The target is a hotdog fold thioesterase from Bacteroidota.

Target sequence: MSSIWKNKFTKETFDSICKSTLAEHLEIELVEVGEDYLKLKMPINEKTKQPMGLLHGGASLALSESAGSIASAMCVDNPFNQQPVGVEINGNHLRSATSGYANSVTKPIKIGRTLHVWNTEIFDDEGRLLCTSRLTIMIVKN

Starting antibody Fv, with VH and VL each numbered sequentially: VH: QVQLQQPGAELVQPGTSVRLSCKASGYTITYYDLHWVKQRPGQGLEWIGEIDPLDGETNYNEKFKTKATLTVDKSSSTAYMQLSSLTSEDSAVYYCTRENSGSGSFRYWGQGTLVTVSA VL: DIQMTQSPASLSASVGETVTITCRASGNIGNDLAWYQQKQGKSPQLLVYNANNLADGVPSRFSGSESGTQYSLKINSLQPEDFGSYYCQHSSDYSWTFGSGTKLELK

Computed backbone of the complex, before any changes:
Amino acid sequence: MSSIWKNKFTKETFDSICKSTLAEHLEIELVEVGEDYLKLKMPINEKTKQPMGLLHGGASLALSESAGSIASAMCVDNPFNQQPVGVEINGNHLRSATSGYANSVTKPIKIGRTLHVWNTEIFDDEGRLLCTSRLTIMIVKN
Amino acid sequence: QVQLQQPGAELVQPGTSVRLSCKASGYTITYYDLHWVKQRPGQGLEWIGEIDPLDGETNYNEKFKTKATLTVDKSSSTAYMQLSSLTSEDSAVYYCTRENSGSGSFRYWGQGTLVTVSA
Amino acid sequence: DIQMTQSPASLSASVGETVTITCRASGNIGNDLAWYQQKQGKSPQLLVYNANNLADGVPSRFSGSESGTQYSLKINSLQPEDFGSYYCQHSSDYSWTFGSGTKLELK
């Protein structure tokens, strides 16, 4: 199975892109770039929790947004001329979590000319589904 | 890697129909739109239409709306184009090609099927 | 409906020469323009996408440019493998149209 990625990011590239951004602040890390999926992780800590000590739903969607945006950048021929821009994200928060990591798996639904649609599922360290989400990305040409 | 495999040739009778296949391998067919292009011998390229394999939606060049029908079998990763009511005008090479991410251009092409409509 | 006018229909040139092929769109298509090379008996091959971006593996002697609704493919210092047919193609507004083609022949 051939990769969907035109430009796979190394961990060094991912860290560089995320430097001084929300993703760095939330401590989002690249785990794996598969043939047609992307895995990231985000710790469940004081930066990502809501007031009752549970993983914040918004932080989960920030993880999903980051994953889909990076995935789109890896899928285009030239991300300097074909820039991914978030259009809409939705998510269902199905289970709470209080510690460990939020582990995301992002797969394409559609990798089109102008729109990409990414499905992201987020799991706890035990493999239980915390969130399912969908991100629509528009590819803006310069 | 990414391949769009088409049979090399089809010899068909006038007034009949033919179904051309385009087998996608090396990627998941539902991720990208597929397009079909006609080229008569010694002539230029002519866009026939496109199909979104995810939901089966099609968009046709007006010239081909009654000639061509595009379908996809997701389970076999195969796109099909049926050409109906064949005439000598339908003798041509027919390519399938995949729409690129981020542009409306075509990087991956099948080798084409030569359709010959014999009297 | 946006139409593409490609010129010239044929062009004779020698190895080492520089040639330019043009397409003009009847309306605004922005950078939704691609260029293809087709050698006899083969599938088209993408040369340029988004008007001026070179596809992977295409030699740097090829370049695309745009000015208004006019689009050009330039081939510097022609090589023997560059002879064949060339097509422009627009993809604006869910419509795909190819130019009529340019046959580039060895003089």

All structures and effects here are computed predictions, and none has been confirmed by experiment.

Problem: Is the predicted effect of VH Glu99→Gln/Ser103→Asn on affinity enhancing, neutral or detrimental?

Solution: Enhancing. In CDR-H3, VH Ser103 only grazes target Gln82 and Arg113, whereas Asn hydrogen-bonds to target Asp77. VH Gln99 rests against target Arg113 as Glu did. The new bond plausibly helps, although the mutations are not tested separately and backbone bonds to target Ser2 are lost. This variant becomes the baseline.

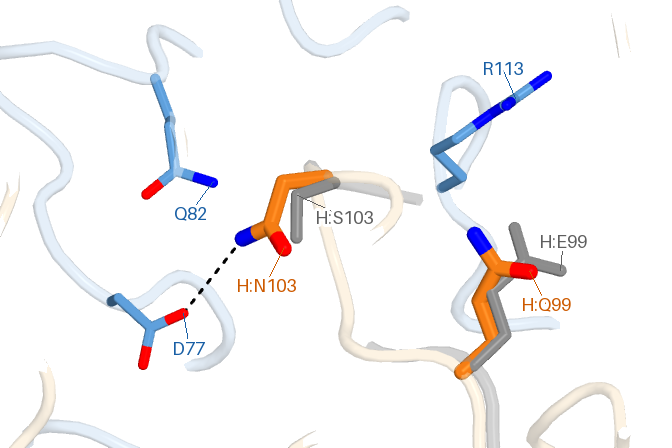
VH Glu99→Gln/Ser103→Asn beside target Asp77, Gln82 and Arg113, with old side chains gray, new ones orange and target residues blue. Throughout, dashed lines are the polar contacts of just the one model drawn; the text goes by what most predictions agree on, which may be fewer bonds.

Problem: A basic question: what does VH Asn103→Asp/VL Tyr94→Phe do to predicted affinity?

Solution: It leaves it about the same. VH Asp103 trades the bond to target Asp77 for one to Gln82, and brings its negative charge near Asp77. VH Asn100 gains a bond to target Lys6, so gains and losses may cancel. VL Phe94 retains the packing against target Arg113. The baseline stands.

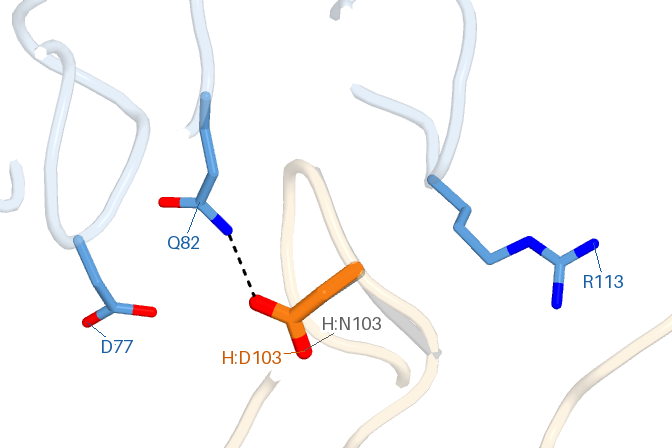
VH Asn103→Asp with target Asp77, Gln82 and Arg113.

Problem: Is predicted binding preserved, improved or reduced following VH Tyr31→Glu/Asn103→Glu?

Solution: Greatly reduced. The complex cannot be modelled reliably, so only the old contacts offer clues. In CDR-H1, VH Tyr31 lies against target Ile4, Pro108 and Ile111 and hydrogen-bonds to Asp36, while VH Asn103 bonds to target Asp77. Both glutamates would probably face acids, and a largely nonpolar patch would lose its covering ring. Neither is kept.

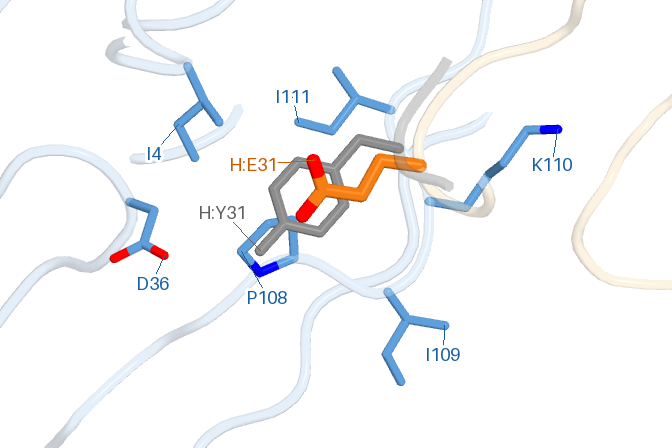
VH Tyr31→Glu with target Ile4, Asp36, Pro108 and Ile111.

Problem: How should we classify the predicted effect of VH Tyr31→Trp/Gly102→Ser?

Solution: Enhancing. VH Trp31 gives up the hydrogen bond to target Asp36 but packs against it, Ile4 and Pro108, keeping the backbone bond to Ile111. VH Gly102 offered only backbone bonds, to target Gln82, Gly112 and Arg113. Ser keeps the first, nestles against Val76 and Asp77, and adds hydrogen bonds to Asp77 and Gln82.

A broad ring on a nonpolar patch and a small hydroxyl among polar partners could each contribute. Both enter the baseline.

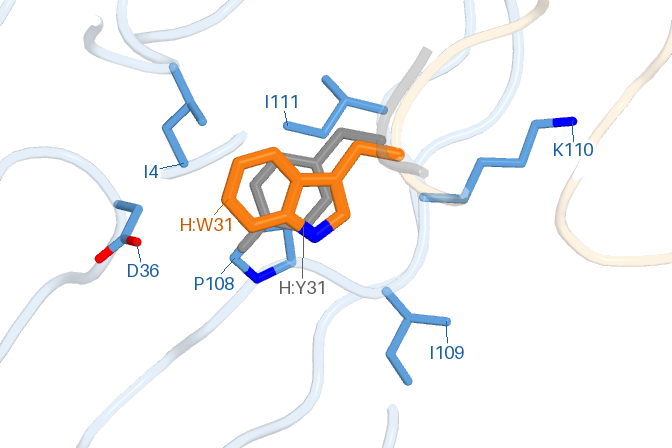
VH Tyr31→Trp with target Ile4, Asp36, Pro108 and Ile111.

Problem: What does VH Tyr32→Arg/Leu54→Tyr do to modelled affinity?

Solution: It lowers it, and the baseline stays. VH Arg32 still touches target Ile111, and VH Tyr54 in CDR-H2 adds target Val117 to the Ile109 and Lys110 that Leu already reaches. Arginine may be a poorer partner for isoleucine than an aromatic ring, but the contacts show no clear cause.

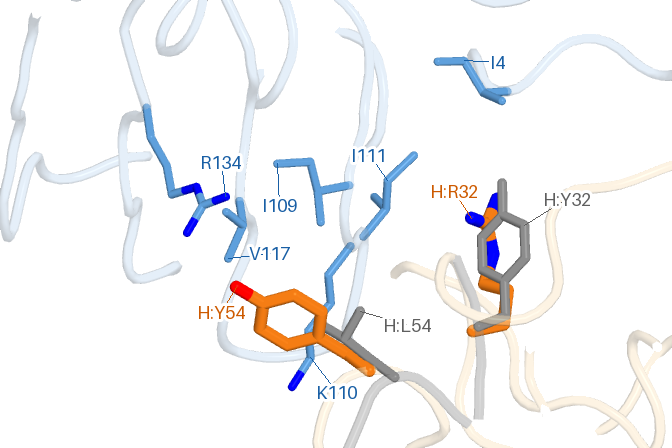
VH Tyr32→Arg/Leu54→Tyr with target Ile109, Lys110, Ile111 and Val117.

Problem: Do we expect binding to be preserved, improved or reduced after VH Asn100→Phe/VL Ser91→Thr?

Solution: Reduced. VH Phe100 cannot replace the hydrogen bond from Asn to target Lys6. In CDR-L3, VL Thr91 keeps the backbone bond to target Arg113 but loses the side-chain one. CDR-H3 also loses bonds to the backbone of target Cys75 and Asp77. These losses seem to outweigh a new salt bridge between VL Asp93 and target Arg113, and the variant is dropped.

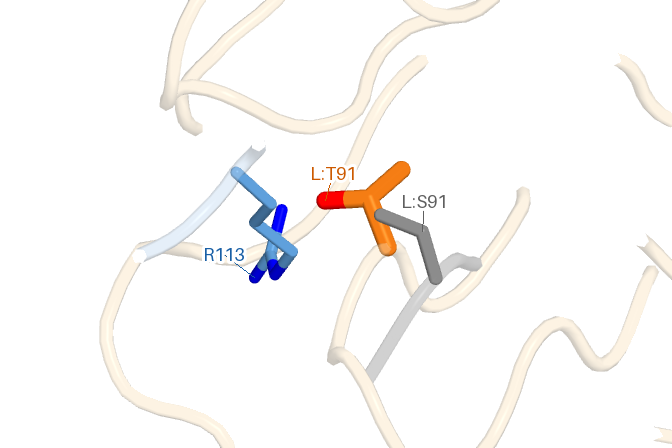
VL Ser91→Thr with target Arg113.

Problem: Is VH Ser102→Leu/VL Asp32→Thr predicted to be enhancing, neutral or detrimental?

Solution: Strongly detrimental, with no dependable model of the complex. Leucine lacks the hydroxyl with which VH Ser102 bonds to target Asp77 and Gln82, and threonine lacks the charge that pairs VL Asp32 in CDR-L1 with target Lys141. Either loss could matter, and both original residues stay.

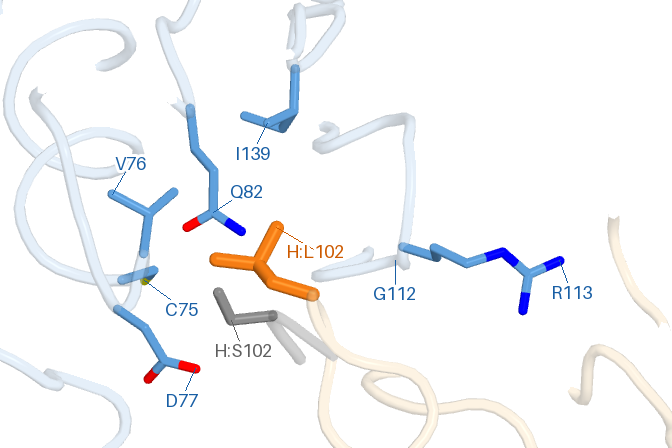
VH Ser102→Leu with target Val76, Asp77 and Gln82.

Problem: What happens to predicted affinity with VH Thr30→Leu/Leu54→Tyr?

Solution: It falls. VH position 30 merely brushes target Ile109 and Lys110 with either side chain. VH Tyr54 keeps its packing on those residues and adds a hydrogen bond to target Arg134, so the contacts do not explain the decline. Tyr54 has now appeared in two weaker variants, which casts suspicion on it without isolating it. The baseline is unchanged.

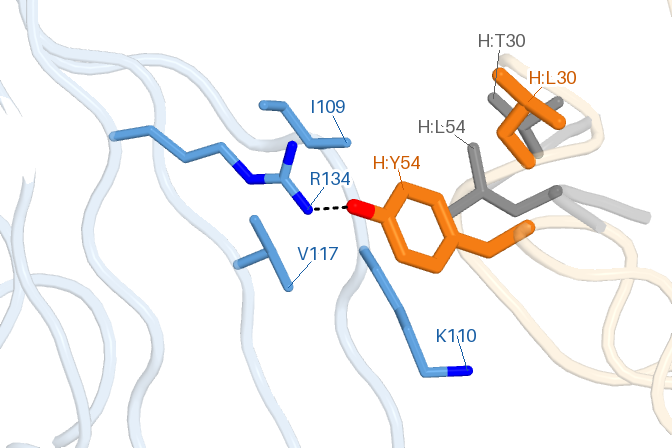
VH Thr30→Leu/Leu54→Tyr with target Ile109, Lys110 and Arg134.

Problem: Is modelled binding preserved, improved or reduced following VH Thr30→Ser/Gly104→Pro?

Solution: Greatly reduced, so neither is kept. Both positions hardly touch the target before or after, but bonds disappear elsewhere: VH Asn100 to target Lys6, VH Ser102 to target Gln82, and the VL Ser91 backbone to target Arg113, where VL Ser92 steps in. Proline restricts the backbone far more than glycine and may reshape CDR-H3.

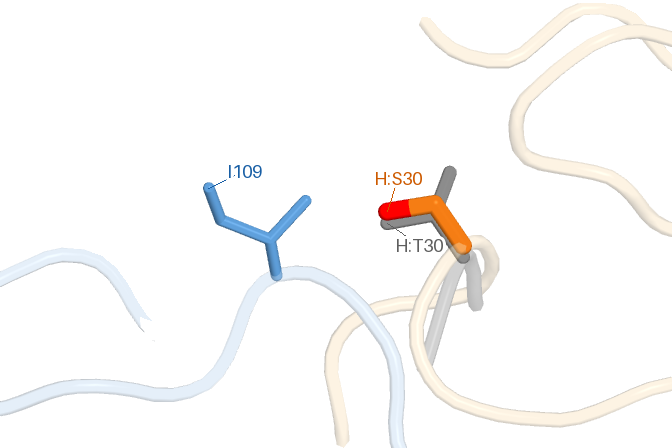
VH Thr30→Ser with target Ile109.

Problem: Which class fits the predicted effect of VH Asn100→Asp?

Solution: Enhancing. The hydrogen bond from VH Asn100 to target Lys6 becomes a salt bridge, with almost no change in side-chain size. That attraction apparently outweighs having target Asp77 nearby. VL Tyr94 also gains a bond to target Thr114, while VH Leu54 loses its packing on target Lys110. This single mutation earns the credit and joins the baseline.

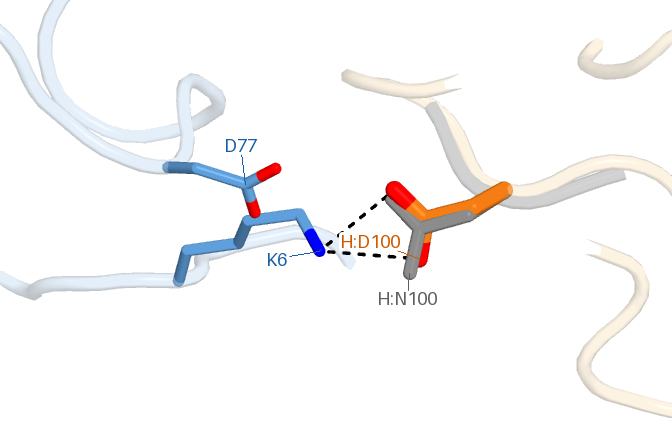
VH Asn100→Asp with target Lys6 and Asp77.

Problem: What is VH Ser101→Tyr/Asn103→Gln expected to do to affinity?

Solution: Reduce it sharply. VH Ser101 sits against target Ile111, and Tyr extends that contact to Gly112, Arg113 and His116, hydrogen-bonding to the last. However, VH Gln103 loses the bond to target Asp77, and VH Ser102 loses part of its hold on the same residue. The larger side chains may push the loop away from Asp77. We keep the baseline.

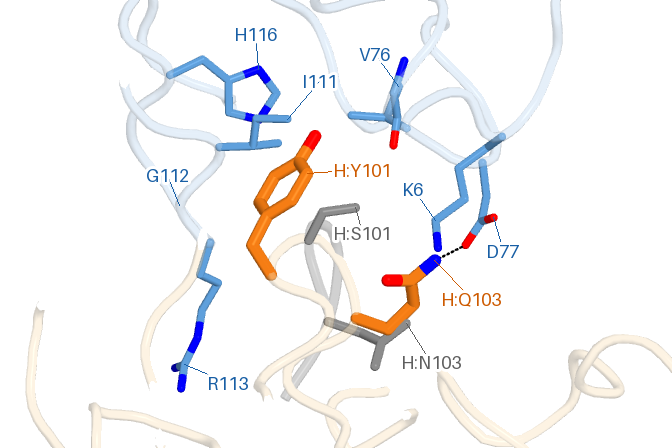
VH Ser101→Tyr/Asn103→Gln with target Asp77, Ile111, Arg113 and His116.

Problem: Does VH Trp31→Met/VL Asn50→Asp preserve, improve or reduce predicted binding?

Solution: It reduces it greatly. VH Met31 keeps the packing on target Pro108 and the backbone bond to Ile111, but loses Ile4, Asp36 and a hydrogen bond to the Pro108 backbone. In CDR-L2, VL Asp50 replaces a hydrogen bond to target Asp77 with a like charge. Thinner packing and repulsion are both plausible causes, and the variant is set aside.

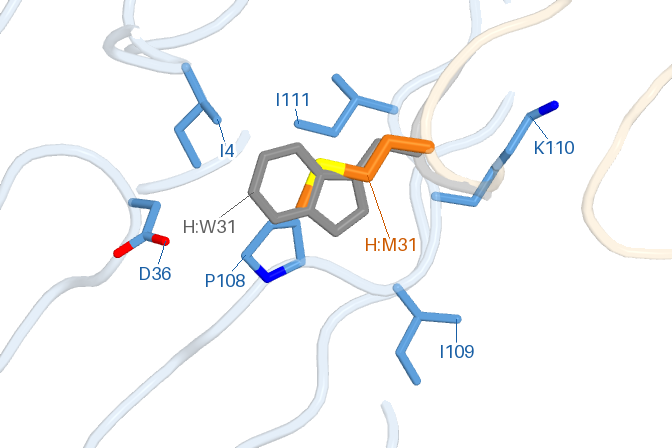
VH Trp31→Met with target Ile4, Asp36, Pro108 and Ile111.

Problem: Enhancing, neutral or detrimental: what is predicted for VH Gly104→Pro/VL Tyr94→Leu?

Solution: Detrimental. VL Tyr94 bonds to target Thr114, whereas Leu finds no stable contact. VH Pro104, like Gly, only skims target Arg113, but VL Ser91 loses both its bonds to that residue. Both proline variants disturb VL Ser91, suggesting an indirect effect through loop shape. The baseline holds.

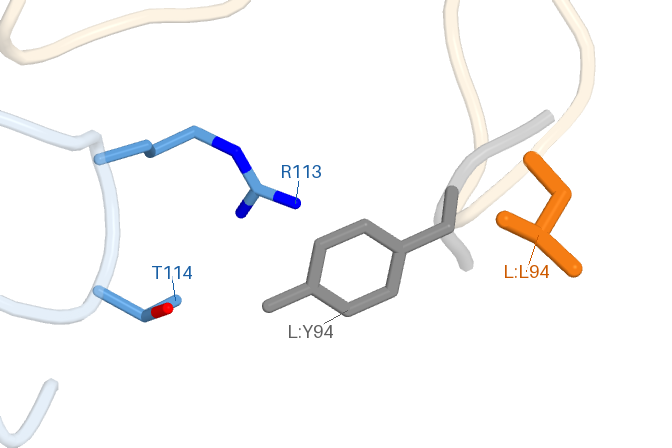
VL Tyr94→Leu with target Arg113 and Thr114.

Problem: What does VL Asn31→Asp do to computed affinity?

Solution: It leaves it essentially alone. A glancing contact with target Lys141 becomes a salt bridge, but VL Asp32 already pairs with that lysine, so a second acid may add little. The mutation is not carried forward.

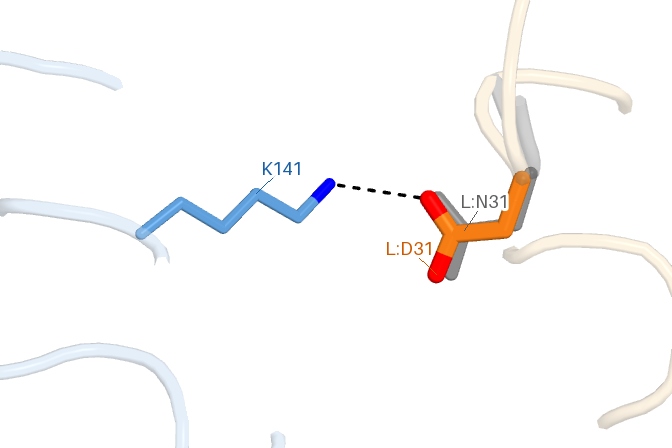
VL Asn31→Asp with target Lys141.

Problem: Is predicted binding preserved, improved or reduced with VH Ser102→Tyr/VL Tyr49→Val?

Solution: Greatly reduced, and the baseline remains. VH Tyr102 lies against target Val76, Gln82, Ile139 and Lys141, but forfeits all of serine's hydrogen bonds to Asp77 and Gln82. Framework position VL 49 scarcely reaches target Asp77 either way. Together with the leucine variant, this suggests that bulk at VH 102 cannot replace those bonds.

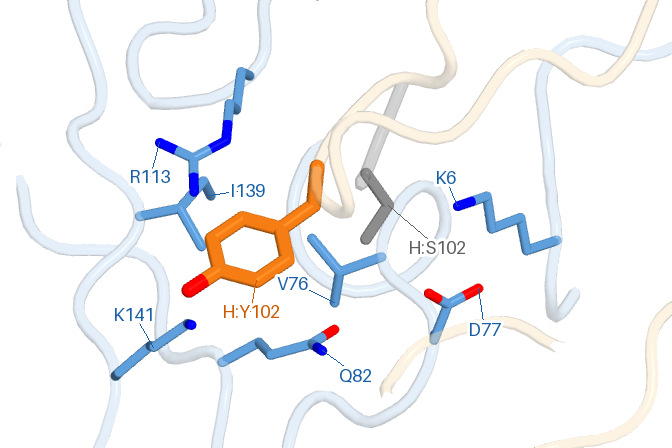
VH Ser102→Tyr with target Val76, Asp77, Gln82, Ile139 and Lys141.

Problem: How do we classify the predicted effect of VL Asp32→Trp?

Solution: Detrimental. The salt bridge to target Lys141 disappears, and the ring settles against target Arg113 instead. With only one mutation involved, we can infer that charge pairing is worth more here than the new packing. VL Asp32 stays.

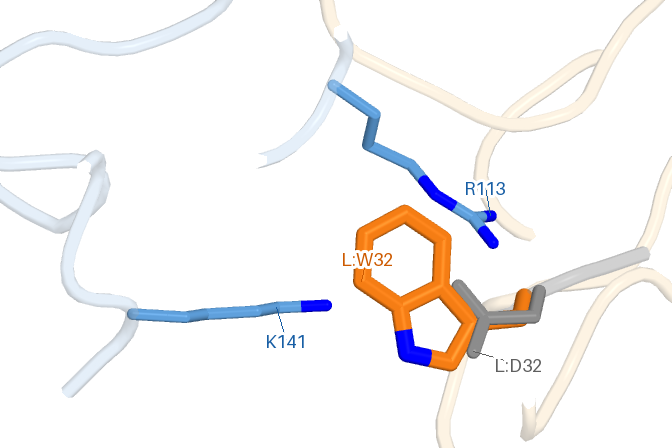
VL Asp32→Trp with target Arg113 and Lys141.

The best design overall carries VH Tyr31→Trp/Glu99→Gln/Asn100→Asp/Gly102→Ser/Ser103→Asn with VL unchanged. It is predicted to bind far better than the starting antibody, through a confidently modelled interface.

Final sequence: VH: QVQLQQPGAELVQPGTSVRLSCKASGYTITWYDLHWVKQRPGQGLEWIGEIDPLDGETNYNEKFKTKATLTVDKSSSTAYMQLSSLTSEDSAVYYCTRQDSSNGSFRYWGQGTLVTVSA VL: DIQMTQSPASLSASVGETVTITCRASGNIGNDLAWYQQKQGKSPQLLVYNANNLADGVPSRFSGSESGTQYSLKINSLQPEDFGSYYCQHSSDYSWTFGSGTKLELK

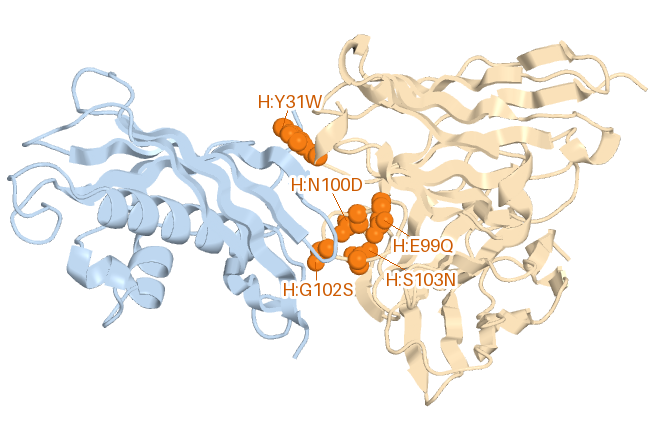
The whole final complex, with the target pale blue, the binder pale orange and side chains that differ from the start as orange spheres.

What does this target want from a binder? The predictions favor aromatic rings over its Ile4, Pro108 and Ile111 patch, supplied by VH Trp31 and Tyr32. They favor acids facing its lysines: VH Asp100 for Lys6, VL Asp32 for Lys141, and the unvaried VH Asp33 and Asp52 for Lys110. Around target Asp77 and Gln82, they favor compact, neutral hydrogen-bonding side chains, namely VH Ser102, VH Asn103 and VL Asn50. VL Ser91 and Tyr94 add bonds to target Arg113 and Thr114.

The predictions argue against removing the charge at VL 32 and, less firmly because those mutations come in pairs, against bulk at VH 101 to 103, proline at VH 104, tyrosine at VH 54 and nonaromatic residues at VH 31. An acid near target Asp77 helps only where it also reaches Lys6, and a second acid for target Lys141 brings no predicted gain.